Client: The target is a TfoX N-terminal domain-containing protein from Alphaproteobacteria.

Target sequence: MPVTPEYRAFVEDLVEPLGHVTTRRMFGGLGVFYRGLMFALIVNDVLHFKVDDENRPDFEVQGMEPFSYIRKGKKRGLNSYWTVPVDVLDDEDEFLIWSRKAADVALRADAVKPKRRSRSP

Starting minibinder: GPYEISEAALQRLLAGFGVRTADSLLYEYVKAFGDDLEPESKRLLAEFERAFERYRDAYYNGESEATVRRLKREAARAYYRADMSIAEELKRDQ

A model of the two together, with the target as the first chain:
Amino acid sequence: MPVTPEYRAFVEDLVEPLGHVTTRRMFGGLGVFYRGLMFALIVNDVLHFKVDDENRPDFEVQGMEPFSYIRKGKKRGLNSYWTVPVDVLDDEDEFLIWSRKAADVALRADAVKPKRRSRSP
Amino acid sequence: GPYEISEAALQRLLAGFGVRTADSLLYEYVKAFGDDLEPESKRLLAEFERAFERYRDAYYNGESEATVRRLKREAARAYYRADMSIAEELKRDQ
Repeated sequence: MPVTPEYRAFVEDLVEPLGHVTTRRMFGGLGVFYRGLMFALIVNDVLHFKVDDENRPDFEVQGMEPFSYIRKGKKRGLNSYWTVPVDVLDDEDEFLIWSRKAADVALRADAVKPKRRSRSP
Repeated sequence: GPYEISEAALQRLLAGFGVRTADSLLYEYVKAFGDDLEPESKRLLAEFERAFERYRDAYYNGESEATVRRLKREAARAYYRADMSIAEELKRDQ
């Protein structure tokens, strides 16, 4: 699930205005993190944003679907990660709006996650 | 094991590898696969979870800088092994 250097650079430029963004290899692709929380995934040069009930309608209206892959002959999905529409990738202002919503999804998910012993204020 | 990381690659991996990022990585892998991994990948992911927990506990308990740094490196190595094993498993499945 490789990510080309050109596509990585393209996405890094688009997410820069969000601030506090880092990238890290995972799943053979690239995970994109806001303040240490994953909010996007790049596999095969396709960007996916994290989705919950708050932003899911944005994706559904555009006909987007969750990321899926084949495992042991069966289709599996990462129901939390959905393809970002090309029209959003082409509009820096819209991209920032969509990326902030995805970062908020990651923050909400972190807030309700079972504690693994945290003392962070 | 078969997924030994070079020191240069480890140093790159350690950049930004804090407790919050490691917790997020573990969470995402568990959510994506649960128990639906082959025995080797499942074992390596469990090793990463245990290494992360030791690192996190040392960090929040205020253990020495040397101890926290050592456990952080151990967690990063365990993550690398799990990531590589799972990536190979996915490649075999297509």

Consultant: All structures and changes in binding discussed here are computed predictions, not laboratory measurements.

Client: What does K31->N/E49->D do to the binder?

Consultant: K31 hydrogen-bonds to target S80, while E49 has no lasting contact. The variant ranks about level, so the starting design remains the incumbent. N31 loses the bond and D49 gains a salt bridge to target R116, possibly an even trade.

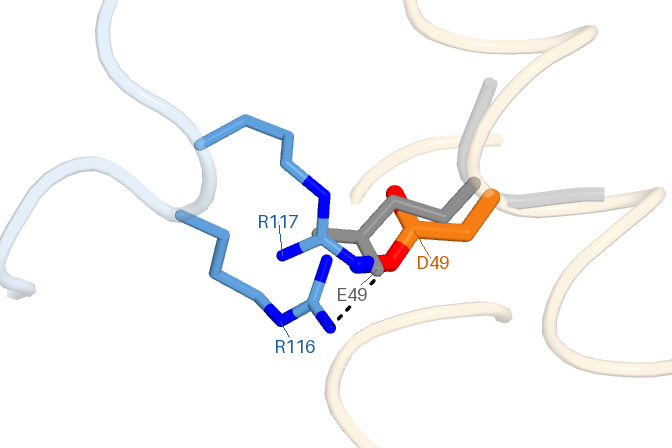
E49->D beside target R116 and R117, with the old side chain gray, the new one orange and target residues blue. Each close-up shows one of several predicted models, with close polar atoms joined by dashes; the text counts only contacts that most of the models share.

Client: And D23->E/Y29->Q/E49->R?

Consultant: D23 forms salt bridges with target K113 and R116; Y29 rests against target M26 and F27 and bonds to F27's backbone. The ranking hardly moves, and the incumbent stays. E23 loses both bridges, Q29 touches only F27, and R49 finds no partner, suggesting the lost contacts are dispensable here.

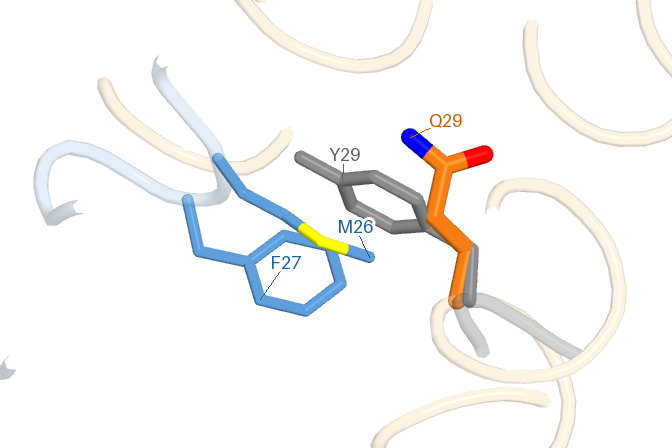
Y29->Q beside target M26 and F27.

Client: What about L25->Q/D57->E/D93->Q?

Consultant: L25, on helix 2, sits against target R24, M26 and F33; D93 pairs with target R71; D57 has no partner. This ranks far lower. Q25 loses R24, two binder backbone bonds to R24 disappear, and Q93 only hydrogen-bonds to R71. A polar amide may suit the greasy patch poorly, though the lost salt bridge could also matter.

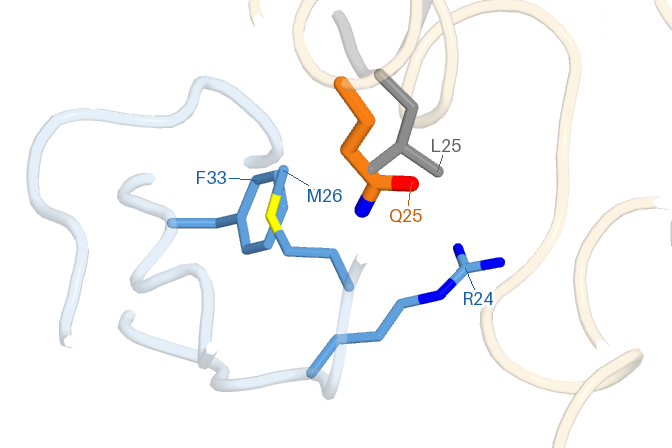
L25->Q with target R24, M26 and F33.

Client: How does Y29->I/D83->W fare?

Consultant: Both original residues hydrogen-bond to the backbone of target F27. The variant comes out far behind in the prediction. I29 loses contact, and W83 merely grazes target F27 and G28. Removing both bonds together probably leaves that target loop poorly held.

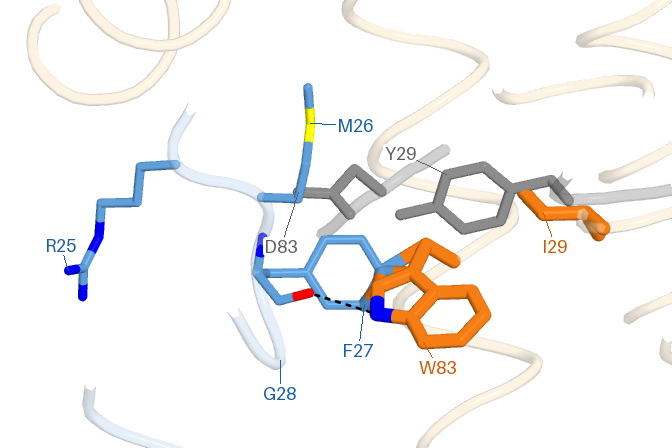
D83->W and Y29->I near target R25, M26, F27 and G28.

Client: What happens with L25->M/K31->A?

Consultant: L25 touches target R24, M26 and F33, and K31 bonds to target S80. This ranks higher and becomes the incumbent. M25 keeps the same partners, A31 has none, and binder E28 gains contact with target F27. Flexible, nonpolar methionine may fit the patch better, but the two changes aren't separated.

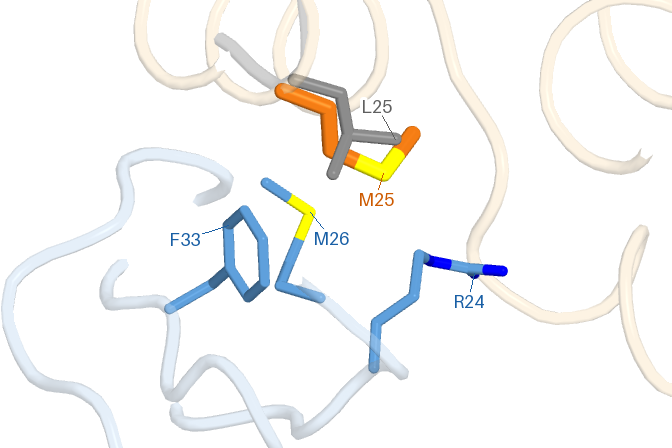
L25->M against target R24, M26 and F33.

Client: From there, R20->F/E38->R/D93->P?

Consultant: R20 bonds to the backbone of target R35, leans on L37 and pairs with D110. E38 and D93 pair with target K72 and R71, respectively. The trial ranks lower. F20 lies against target G36 and L37, but all those salt bridges go, and binder S24 loses its contacts. Packing seemingly cannot replace the polar links.

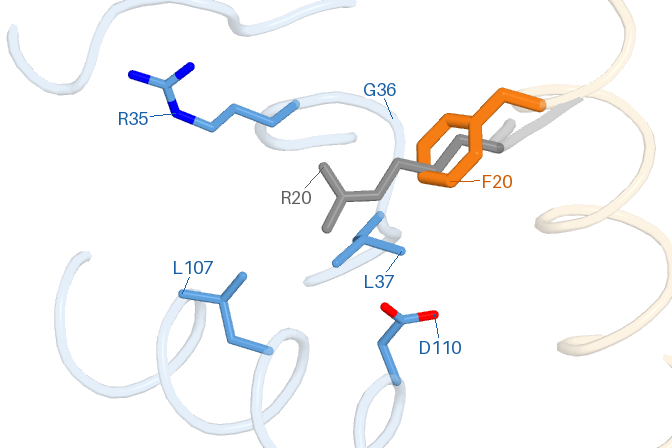
R20->F among target R35, G36, L37, L107 and D110.

Client: And M25->W/D57->W/D83->Y?

Consultant: M25 occupies the patch at target M26 and F33, D83 now pairs with target R25, and D57 is free. This falls far behind in the prediction. No reliable pose emerges, so crowding by the large rings is only a guess.

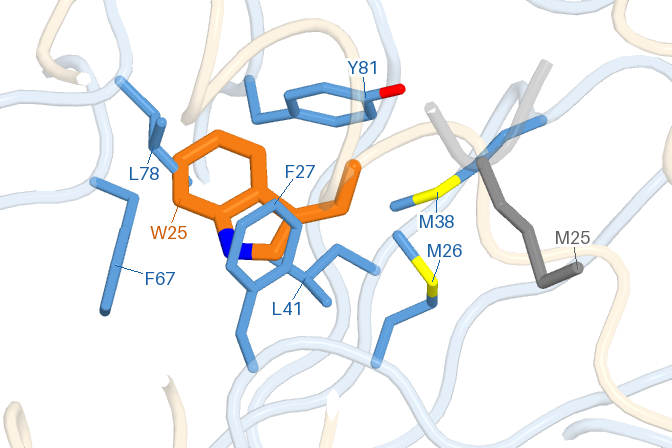
M25->W laid onto the earlier design's pose, near target residues including M26, F27 and M38.

Client: What about R20->Y/M25->Y/Y29->M?

Consultant: R20 holds target R35, L37 and D110, while M25 and Y29 share target M26. The variant ranks lower. Y25 keeps its packing and adds a bond to target R24, but Y20 loses arginine's partners and M29 retains only target F27. The loss at position 20 is a plausible cause.

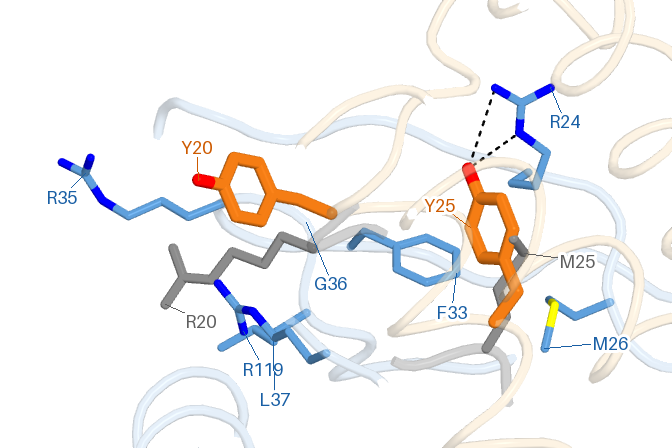
R20->Y and M25->Y with target residues including R24, M26, F33 and L37.

Client: How about F17->L/M25->L?

Consultant: Both the loop residue F17 and M25 touch target R24. This comes out behind. L17 only brushes R24, and L25 keeps just target M26 and F33. That fits a preference for methionine, although losing the ring at 17 may contribute.

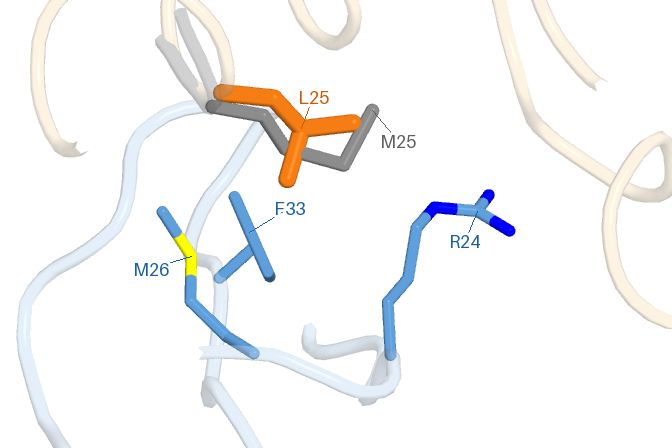
M25->L beside target R24, M26 and F33.

Client: What does F17->V/E49->Y/E89->A give?

Consultant: F17 rests on target R24, E89 on helix 4 pairs with target R71, and E49 is unengaged. It ranks far lower. The binder has no dependable placement, so contacts can't explain the result, though alanine cannot supply glutamate's charge.

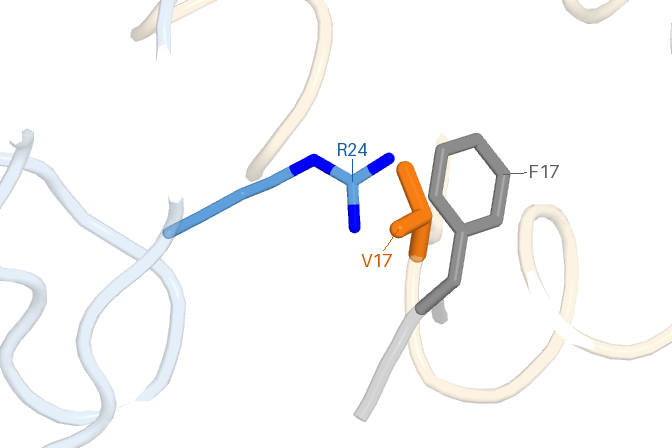
F17->V beside target R24.

Client: And R20->N/S24->F/R56->E?

Consultant: R20 and S24 both touch target L37, S24 bonds to the backbone of target M38, and R56 sits near the like-charged target R116. The prediction puts this behind. N20 bonds to target K113, F24 finds a hydrophobic cluster, and E56 pairs with R116, yet the pose shifts and backbone bonds to target R24 break. Bulk at binder position 24 may displace the helix.

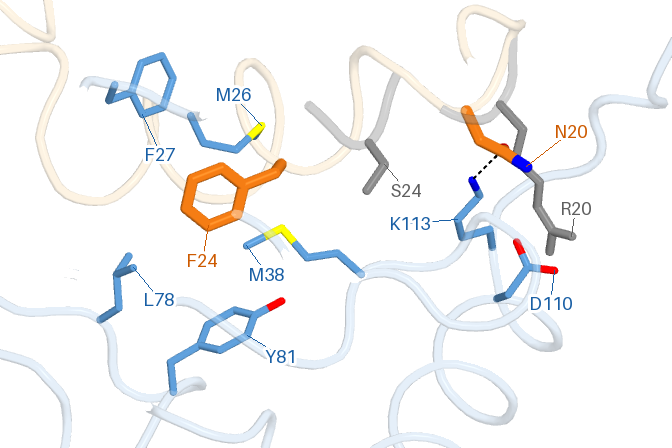
S24->F and R20->N, with the old binder laid onto the new pose, near target residues including M38, Y81 and K113.

Client: What about L14->A/R20->Y/K72->R?

Consultant: Of these binder residues, only R20 steadily contacts the target, at R35, L37 and D110. This ranks lower. Y20 just skims target G36, and binder L13 and A15 lose their backbone bonds to target R24. Losing arginine is again suspect, though A14 might also unsettle its neighbours.

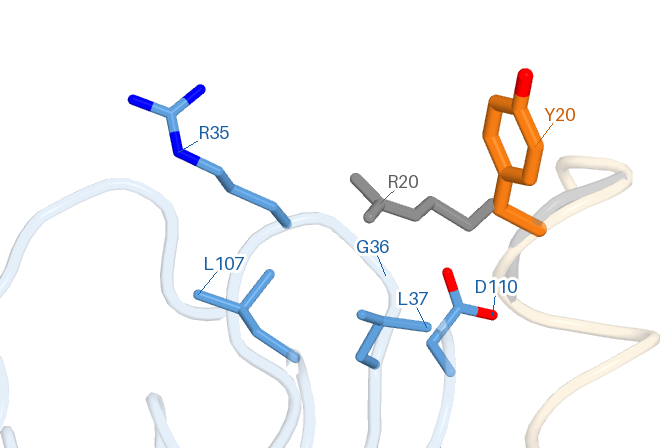
R20->Y among target R35, G36, L37, L107 and D110.

Client: How does S24->I/M25->W/E89->Y do?

Consultant: S24 contacts target L37 and M38, M25 covers target R24, M26 and F33, and E89 pairs with target R71. It comes out far behind. In a shifted pose, I24 has no partner, W25 keeps only R24, and Y89 moves to target Y69 and L78. The backbone bonds to R24 vanish, suggesting this face of helix 2 cannot take such bulk.

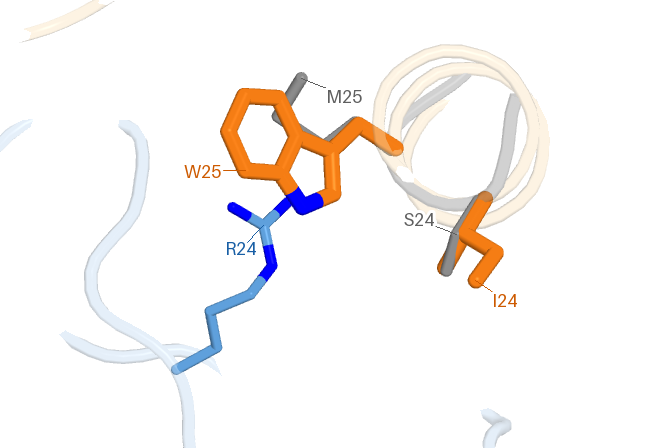
M25->W and S24->I near target R24, with the old binder laid onto the new pose.

Client: And F33->M/D36->Y/Q94->V?

Consultant: Binder F33 lies against target F27 and Y69, D36 bridges to target R71 and R76, and Q94 grazes target M1. The variant ranks far lower. M33 loses Y69, V94 makes only glancing contacts, and Y36 keeps its backbone bond to R71 but neither salt bridge. Those arginines probably favor an acidic partner.

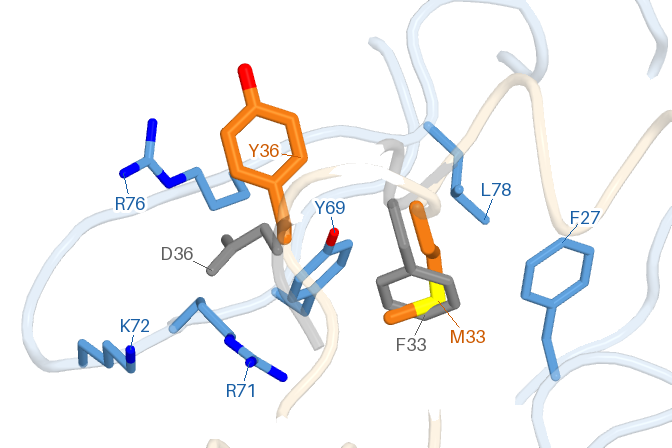
D36->Y and F33->M with target residues including F27, Y69, R71 and R76.

Client: What comes of F17->E/Y29->N/D83->Y?

Consultant: F17 touches target R24, Y29 target M26 and F27, and D83 pairs with target R25. This lands far behind in the prediction. E17 scarcely reaches R24, N29 keeps only F27, and Y83 trades the salt bridge for wider packing. Binder D36 also loses its bridge to target R71. The lost charge pairs may outweigh the added packing.

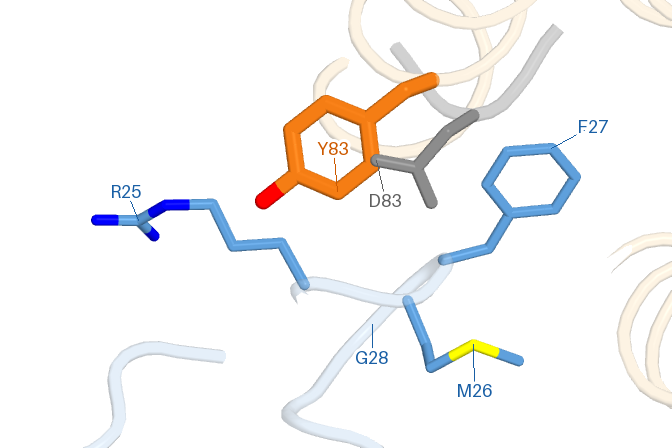
D83->Y beside target R25, M26, F27 and G28.

Client: What about A32->M/A66->E/I86->T?

Consultant: A32, on helix 2, touches target F27; the others have no stable contact. This comes out ahead, and all three enter the incumbent. M32 reaches target F27, F67, Y69 and L78, and its backbone bonds to Y69. Filling that hydrophobic pocket is the likeliest reason, since E66 and T86 remain unengaged, but it isn't tested alone.

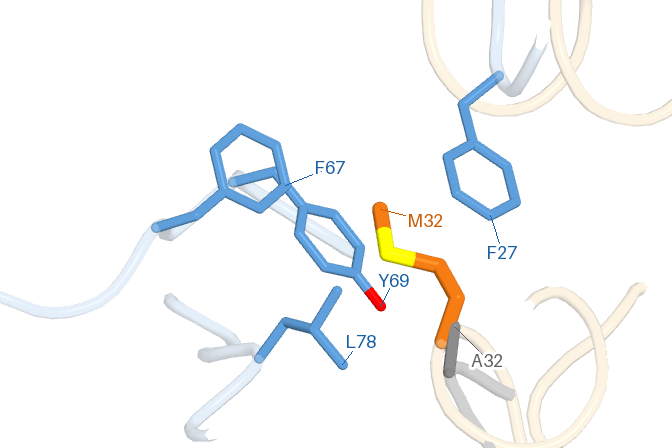
A32->M among target F27, F67, Y69 and L78.

Client: And Y29->V/E89->Y?

Consultant: Y29 rests on target M26 and F27, and E89 pairs with target R71. It ranks far lower. V29 keeps only F27, Y89 touches R71 without a salt bridge, and binder M32 loses target Y69. The missing charge may be responsible, as may valine's poor fit in helices.

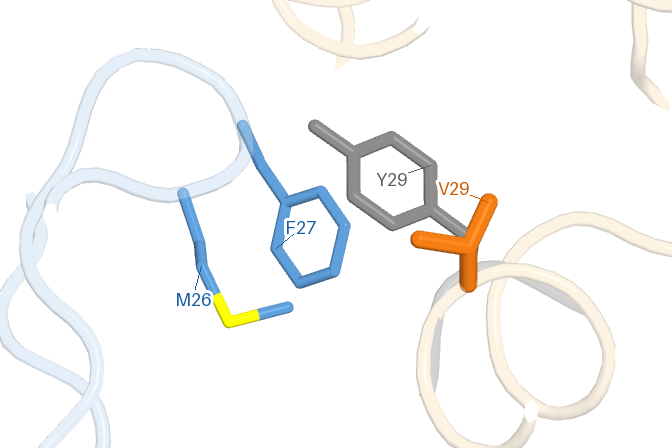
Y29->V beside target M26 and F27.

Client: How about Y29->Q/K42->A/A75->T?

Consultant: Only Y29 has steady target partners, M26 and F27. This ranks higher and becomes the incumbent. Q29 keeps F27, binder A87 and Q94 settle against target F27 and M1, respectively, and A42 and T75 stay uninvolved. The contacts give no clear explanation, and Q29 also appears in an earlier trial that ranks level.

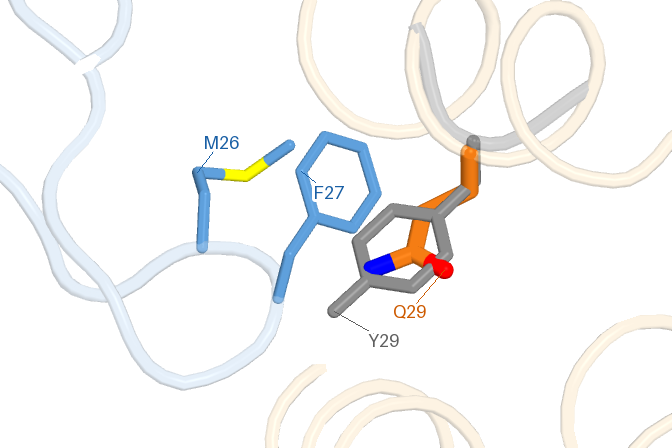
Y29->Q with target M26 and F27.

Client: What does F17->N/D23->P do?

Consultant: F17 now only brushes target R24, while D23 bridges to target K113 and R116. The variant comes out far behind. Neither new residue holds a contact. Since E23 loses the same bridges in a trial that ranks level, proline distorting helix 2 is a likelier cause, perhaps alongside the loss of F17.

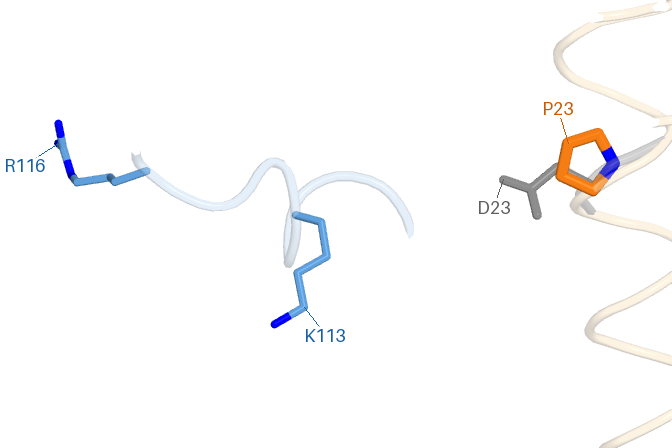
D23->P near target K113 and R116.

Client: Which design is best overall?

Consultant: The incumbent carrying L25->M/Y29->Q/K31->A/A32->M/K42->A/A66->E/A75->T/I86->T. It ranks far higher than the start, and its interface is predicted with confidence.

Its sequence: GPYEISEAALQRLLAGFGVRTADSMLYEQVAMFGDDLEPESARLLAEFERAFERYRDAYYNGESEETVRRLKRETARAYYRADMSTAEELKRDQ

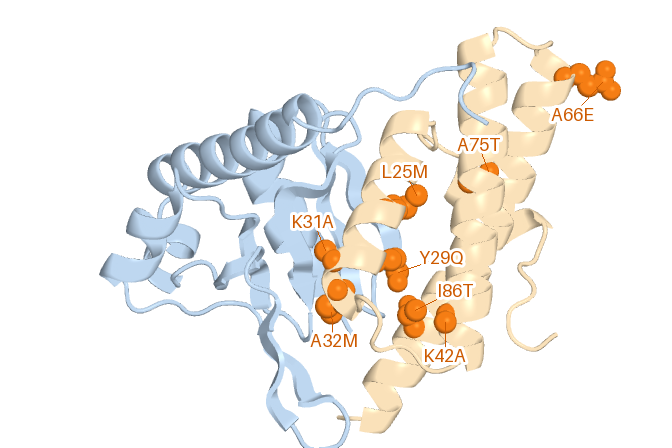
The whole final complex, with the target pale blue, the binder pale orange and side chains that differ from the start as orange spheres.

Client: So what does this target want from a binder?

Consultant: The predictions favor flexible, nonpolar side chains along helix 2: methionine at 25 against target M26 and F33, and at 32 among target F27, F67, Y69 and L78. They favor keeping arginine at 20 for target D110 and the R35 backbone, and a small serine at 24 for the target's M38 backbone. Glutamine is enough at 29.

Around that core, they favor acids facing the target's arginines: binder D36, E89 and D93 around target R71, and binder D83 beside target R25. The best design also keeps binder E28 against target K50 and Y81, and backbone bonds from binder 13, 15 and 16 to target R24, though those positions are never varied.

The predictions argue against aromatic rings at 20, bulk at 24 or 25, proline within helix 2, and giving up the acids that face those arginines. Because every trial combines changes, each of these preferences remains an inference.